Biochemist: The target is a Bro-N domain-containing protein from Bacteroidota: MSNTKISIRFFDDREVRAIWDEQHASWWFSVLDVVALLTDQDDYAKTRNYWKYLKARLRKEKSEVVSLTTQLKILAPDGKRRFTDMLDQNGIILLGKEFPSKKANRFMEWFTYSDDAESYQQWCNQSAVE

The starting binder is a nanobody: QVQLVESGGGLVQTGDSLRLSCAASGRTISKYALGWFRQAPGKERELVAAIDWYGGNTYYADFAKGRFTISRDNAKNMLYLRMSSLKPEDTAVYYCAASGNPFGPGRRSSYDYWGQGTQVTVSS

The two are predicted to dock like this:
């Protein structure tokens, strides 16, 4: 079975690149897409620059976000496959806590709600693109 | 939470220069965009200048362009506004503000944290 590249709607209907992990029955999400969502940033270079800084800081703080991050090769906006930092649902929750904005607070309230987690899984499955 | 305290205001004459400072505490400012706003009596608070999380992008209101310079020192947890060629219409309370969005749009509603302000008065 080939990996399915899936654009999923996230908070505010922004698309986030995700990969279904059959072995662990879970979704992995592009960190850069989530950072762009949380900051309303459409410029991929600015988003990458900020994530580079934040990741380095989190590493110095020994944050679980860094240890939960894995690199997977996914399609980039330029059409090339590139290694991209990915987090599962728990990692995204921890990442969201690093953004002290009103939008991130609303995202965290939505994303940590248990009913949303179940609806979220169903929504990801319904939004699959093959 | 980040706390912000402005300083460096005062009474100056037309044509003078003045540097405002904003000391941040509680959290490092390196995850924040920062801005200076001002409010004259009877007027709405307006953007003066804004700067993103690392200083790569700055924004200035039209009245500030060429006269004012925003800068930040993340190591010292400080924001600055250097004002030159001051005019009586620059008289206002100046506020330091921080946005939890590191790219900081120019809109006032995007700034979540505010100082108490420092008075700048420019006499003729």
């Amino acid at each position: 079975m080939s990996n399915t590249k899936i654009s999923i709607r996230f908070f505010d209907d922004r698309e986030v690149r995700a990969i279904w992990d059959e072995q662990h029955a879970s979704w992995w999400f592009s960190v850069l897409d989530v950072v762009a969502l949380l900051t309303d940033q459409d410029d991929y270079a600015k988003t990458r620059n900020y994530w580079k800084y934040l990741k380095a800081r989190l590493r110095k703080e020994k944050s679980e976000v860094v240890s939960l991050t894995t690199q997977l090769k996914i399609l980039a906006p330029d059409g090339k496959r590139r290694f991209t930092d990915m987090l599962d649902q728990n990692g995204i929750i921890l990442l969201g806590k690093e953004f002290p904005s009103k939008k991130a607070n609303r995202f965290m309230e939505w994303f940590t709600y248990s009913d949303d987690a179940e609806s979220y899984q169903q929504w990801c499955n319904q939004s699959a693109v093959e | 939470q980040v706390q912000l305290v402005e300083s460096g205001g005062g009474l100056v004459q037309t044509g003078d220069s003045l540097r405002l400072s904003c000391a941040a505490s509680g959290r490092t400012i390196s995850k924040y965009a920062l801005g200076w706003f001002r409010q004259a009596p009877g007027k709405e608070r307006e953007l003066v200048a804004a700067i993103d999380w690392y200083g790569g992008n700055t924004y200035y209101a039209d009245f500030a362009k060429g006269r004012f310079t925003i800068s930040r020192d993340n190591a010292k947890n400080m924001l600055y506004l250097r004002m030159s060629s001051l005019k009586p219409e620059d008289t206002a309370v100046y506020y330091c503000a921080a946005s939890g969005n590191p790219f900081g749009p120019g809109r006032r509603s995007s700034y979540d944290y505010w100082g108490q302000g420092t008075q700048v008065t420019v006499s003729s």

How does it sit?

Structural biologist: Every structure and binding effect here comes from computation rather than experiment. Numbering is sequential along each chain, without an antibody scheme.

In the binder's CDR1, Ser30 hydrogen-bonds to target Tyr53 and Arg57, Lys31 forms a salt bridge with target Glu98, and Tyr32 rests on target Pro100. CDR2's Trp53 lies against target Asn49, Tyr50 and Tyr53. CDR3 covers target Thr39 and its surroundings.

Biochemist: Any binding penalty from arginine in place of the binder's Gly100, aspartate in place of Asn101 and tyrosine in place of Ser109?

Structural biologist: Yes, a large predicted penalty, with no reliable pose. Of these CDR3 residues, Gly100 and Ser109 only graze the target, whereas Asn101 hydrogen-bonds to target Thr39's backbone. Aspartate lacks asparagine's donor group, which may matter.

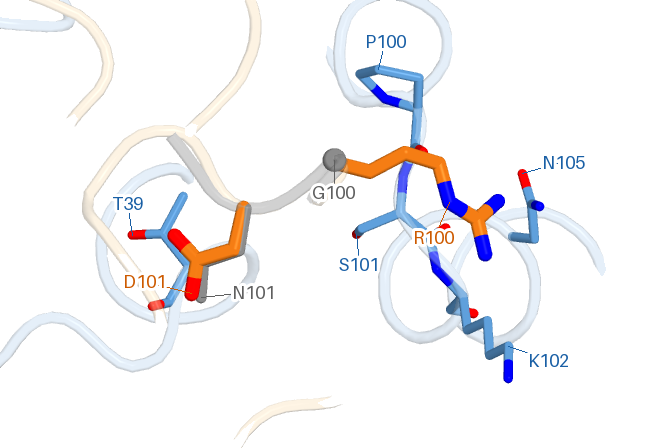
Arginine in place of Gly100 and aspartate in place of Asn101 near target Thr39 and Pro100, with old side chains gray, new ones orange and target residues blue. In every panel, a dashed line is a polar contact in that particular model; only those that persist from model to model count as bonds in the text.

Biochemist: Where does the mutant with histidine in place of Lys31, asparagine in place of Phe103 and tryptophan in place of Ser109 land?

Structural biologist: Far below the baseline, our best design so far, and without a dependable predicted pose. Phe103 normally nestles against target Thr39, Gln41, Lys46 and Tyr50, a surface that small, polar asparagine probably cannot cover.

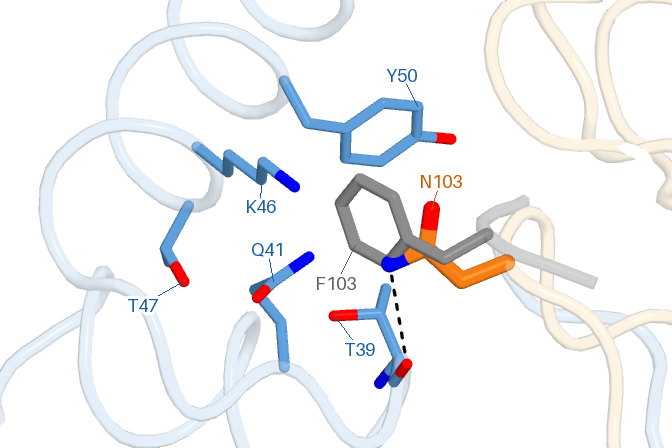
Asparagine in place of Phe103, beside target Thr39, Gln41, Lys46 and Tyr50.

Biochemist: Does glutamine in place of Asn101, with lysine in place of Asp112, compromise binding?

Structural biologist: Yes, severely in the prediction, leaving the pose uncertain. Glutamine may overreach the backbone hydrogen bond, while lysine would bring positive charge near target Lys102.

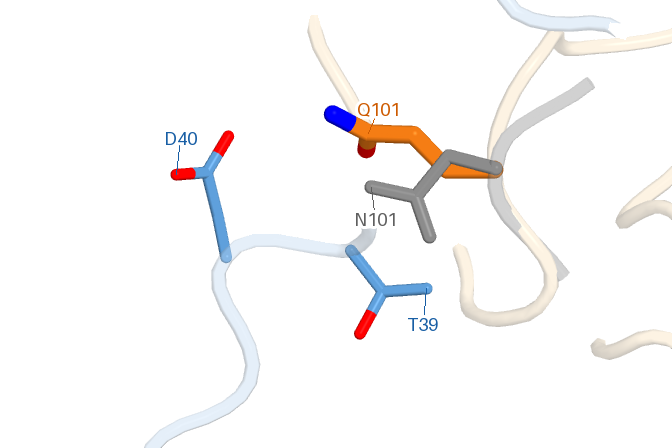
Glutamine in place of Asn101, overlaid on the baseline pose near target Thr39 and Asp40.

Biochemist: Any penalty from asparagine in place of Lys31 and valine in place of both Trp53 and Gly100?

Structural biologist: A heavy one is predicted, and no convincing pose emerges. Losing both Lys31's salt bridge and Trp53's broad ring could explain it.

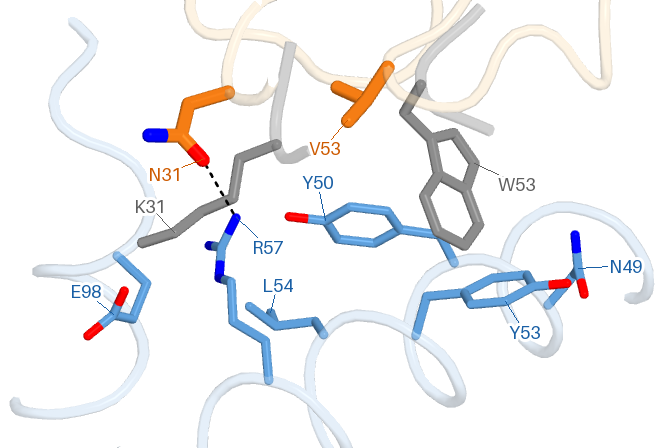
Asparagine in place of Lys31 and valine in place of Trp53, near target Tyr50, Tyr53 and Glu98.

Biochemist: Where does asparagine in place of both Tyr54 and Phe103, plus tyrosine in place of Asp112, leave the binder?

Structural biologist: Far below the baseline, with its computed placement unresolved. Tyr54 and Asp112 only brush the target, so I suspect the loss of Phe103's ring, though nothing isolates it.

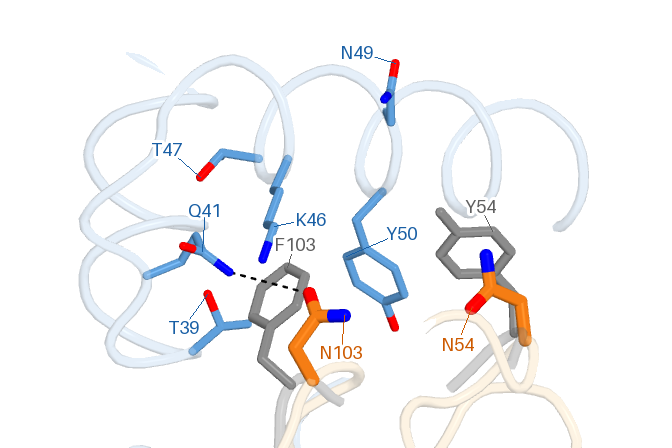
Asparagine in place of Phe103 and Tyr54, near target Thr39, Asn49 and Tyr50.

Biochemist: Do phenylalanine in place of Gly100 and threonine in place of Asn101 compromise binding?

Structural biologist: Yes, predicted binding falls sharply, with no trustworthy pose. A ring might crowd target Pro100 and Ser101, and threonine may not reach target Thr39.

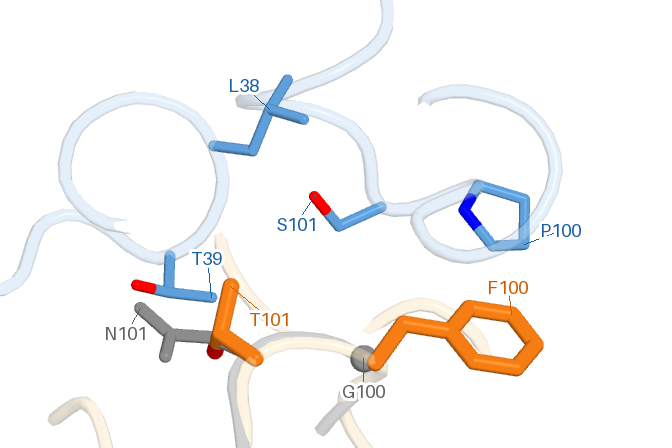
Threonine in place of Asn101 and phenylalanine in place of Gly100, near target Thr39, Pro100 and Ser101.

Biochemist: Any cost to arginine in place of Asn57, phenylalanine in place of Pro102 and isoleucine in place of Pro105?

Structural biologist: A large computed cost, and no clear docking. Arginine could repel target Lys46. Pro102 fits against target Thr39 and Tyr50, while Pro105 has no lasting contact, but both may shape CDR3.

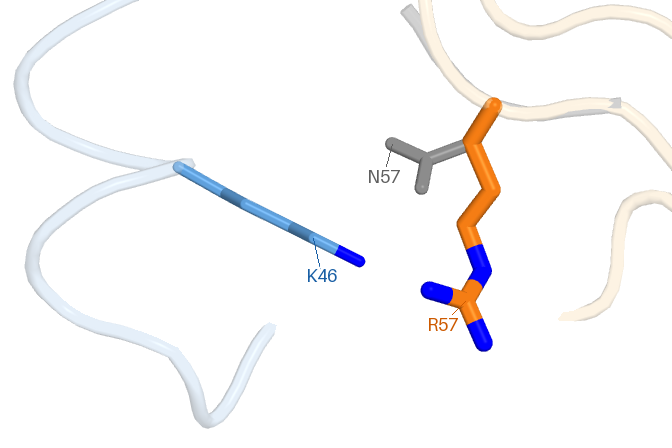
Arginine in place of Asn57, overlaid on the baseline pose beside target Lys46.

Biochemist: Where does the mutant with lysine in place of Gly100, leucine in place of Phe103 and aspartate in place of Ser109 land?

Structural biologist: Far below the baseline in predicted binding, with no credible pose. Leucine stays hydrophobic but lacks Phe103's flat face, and lysine may not fit where glycine does.

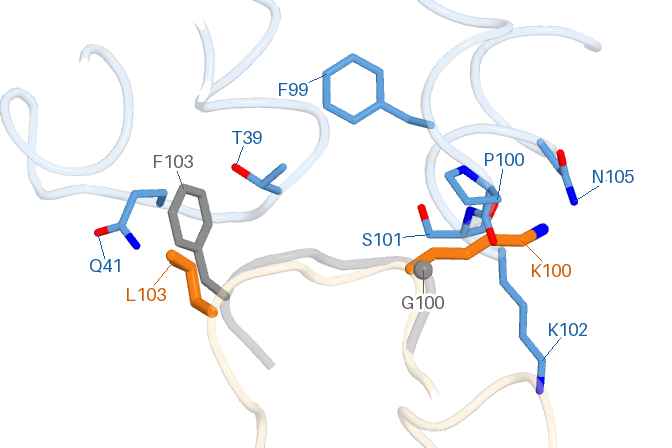
Leucine in place of Phe103 and lysine in place of Gly100, overlaid near target Thr39, Gln41 and Pro100.

Biochemist: Do aspartate in place of Asn57, tryptophan in place of Ser109 and phenylalanine in place of Tyr113 compromise binding?

Structural biologist: No, they are a predicted improvement, and this becomes the baseline. Asp57 turns a glancing CDR2 contact with target Lys46 into a salt bridge, plausibly the source of the gain. Trp109 makes no stable contact, and Phe113 gives up tyrosine's hydrogen bond to target Pro100's backbone.

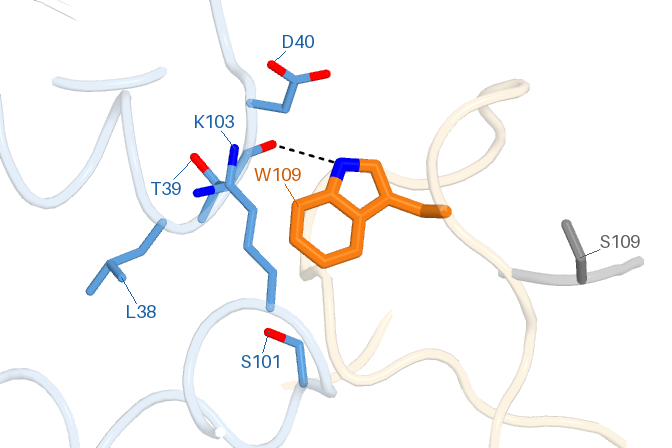
Tryptophan in place of Ser109, with target Thr39, Asp40 and Ser101.

Biochemist: Any penalty from alanine in place of Ser30, proline in place of Lys31 and serine in place of Pro102?

Structural biologist: Yes, a steep one in the model, which cannot settle on a pose. The mutations remove CDR1's hydrogen-bonding hydroxyl and its partner for target Glu98, and may loosen CDR3.

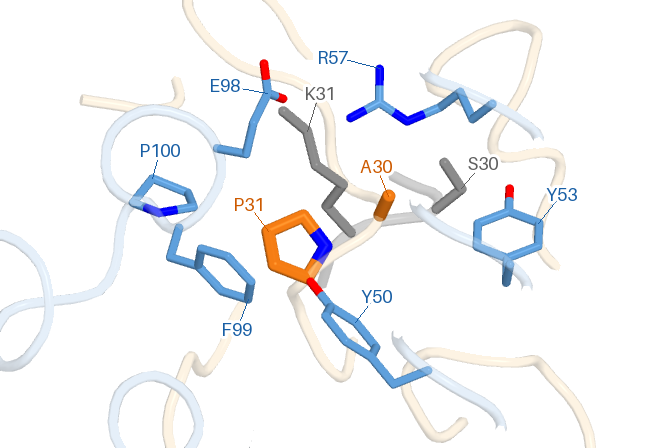
Proline in place of Lys31 and alanine in place of Ser30, near target Tyr53, Arg57 and Glu98.

Biochemist: Where does restoring asparagine in place of Asp57 and serine in place of Trp109 put us?

Structural biologist: Below the baseline, by prediction. The salt bridge to target Lys46 disappears, although binder Asp112 gains one with target Lys102. Neither residue at binder position 109 holds a contact here, suggesting that Asp57 matters more.

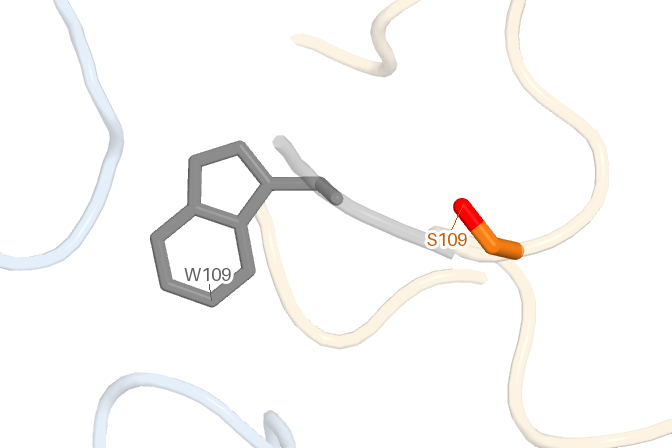
Serine in place of Trp109, with no target residue close enough to draw.

Biochemist: Do proline in place of Gly100 and isoleucine in place of Phe103 compromise binding?

Structural biologist: Yes, the predicted loss is large and the pose undetermined. Proline restricts a flexible backbone position, and branched isoleucine may fit poorly where the ring meets target Tyr50.

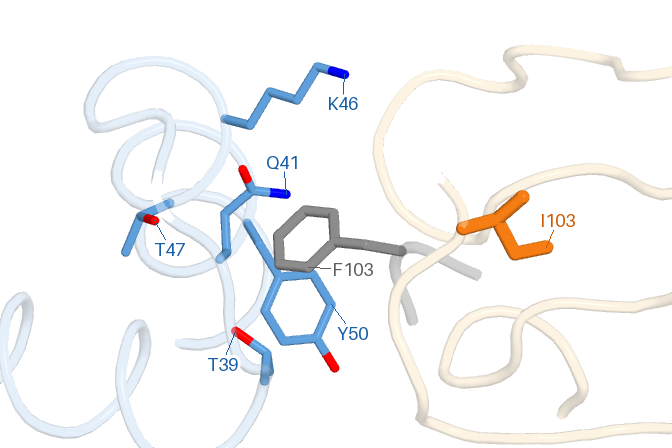
Isoleucine in place of Phe103, overlaid near target Thr39, Lys46 and Tyr50.

Biochemist: Any penalty from isoleucine in place of Ser30 and arginine in place of Lys31?

Structural biologist: None; it's a large predicted bonus, and the new baseline. Ile30 trades serine's hydrogen bonds for packing against the target's helical Tyr53, Leu54 and Arg57, while its backbone hydrogen-bonds to target Tyr50. Lys31 pairs with target Glu98 but sits near the like-charged Arg57; the longer Arg31 bridges both target Glu61 and Glu98 and leans on Pro100. Either mutation could drive the gain. Elsewhere, binder Arg27 now hydrogen-bonds to target Lys97's backbone, and binder Tyr54 meets target Tyr53.

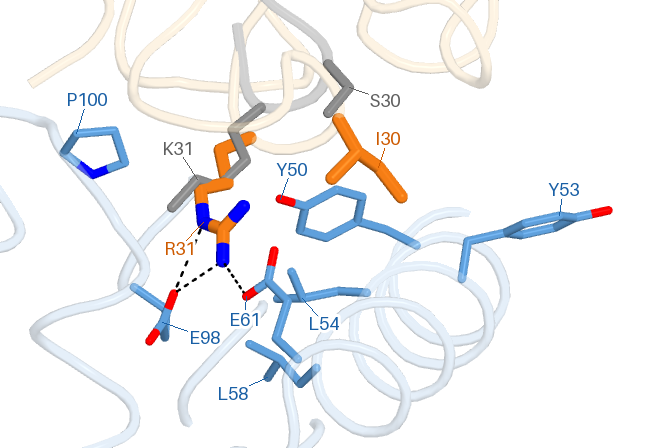
Arginine in place of Lys31 and isoleucine in place of Ser30, near target Tyr53, Leu54, Glu61 and Glu98.

Biochemist: Where does the mutant with aspartate in place of Asn101 and leucine in place of Phe113 land?

Structural biologist: Below the baseline in computed binding. Asp101 loses the hydrogen bond and packing at target Thr39, perhaps because it cannot donate that bond, and merely skims target Ser101. Leu113 loses the ring's contact with target Pro100, and binder Ile30 slips off target Arg57.

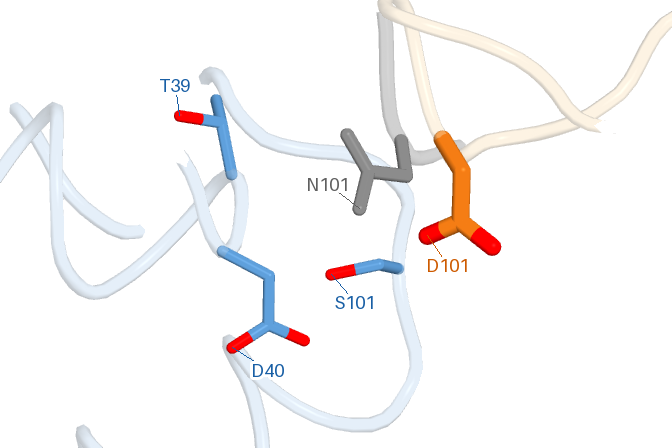
Aspartate in place of Asn101, near target Thr39, Asp40 and Ser101.

Biochemist: Do serine in place of Arg31 and lysine in place of Pro102 compromise binding?

Structural biologist: Yes, greatly, according to the prediction, which offers no firm pose. Serine cannot form Arg31's salt bridges, and charged lysine probably suits proline's spot against target Tyr50 poorly.

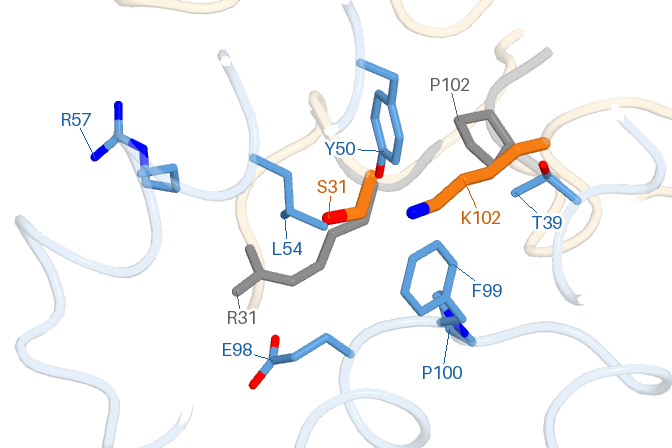
Lysine in place of Pro102 and serine in place of Arg31, overlaid near target Thr39, Tyr50 and Glu98.

Biochemist: Which design is best overall?

Structural biologist: The one carrying Ile30, Arg31, Asp57, Trp109 and Phe113, confidently placed and predicted to bind far better than the start: QVQLVESGGGLVQTGDSLRLSCAASGRTIIRYALGWFRQAPGKERELVAAIDWYGGDTYYADFAKGRFTISRDNAKNMLYLRMSSLKPEDTAVYYCAASGNPFGPGRRWSYDFWGQGTQVTVSS

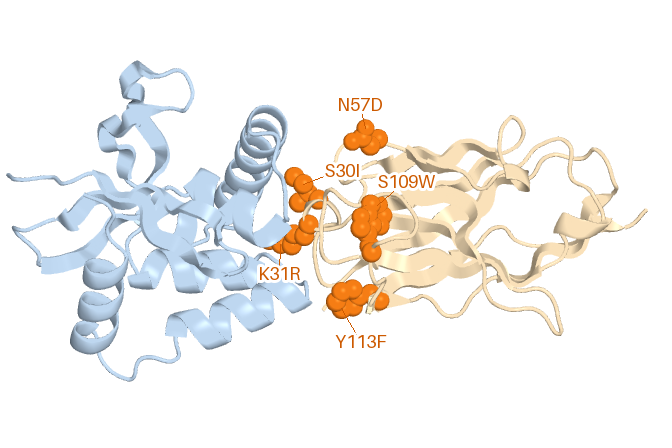
The final complex, with the target pale blue, the binder pale orange and side chains that differ from the start as orange spheres.

Biochemist: So what does this target want from a binder?

Structural biologist: The predictions favor a hydrophobic side chain at binder position 30 against the target helix, arginine at 31 for target Glu61 and Glu98, and acidic residues at 57 and 112 for target Lys46 and Lys102. They favor keeping binder Trp53, Pro102 and Phe103 around target Tyr50, Asn101's amide at target Thr39, and aromatic rings at binder positions 32 and 113 on target Pro100. Binder Trp109 has no evident interface role.

They argue against replacing the binder's Gly100 through Phe103, or removing the positive charge at 31. Every such mutant fares worse, though each carries several mutations, so the preferences at individual positions remain inferences.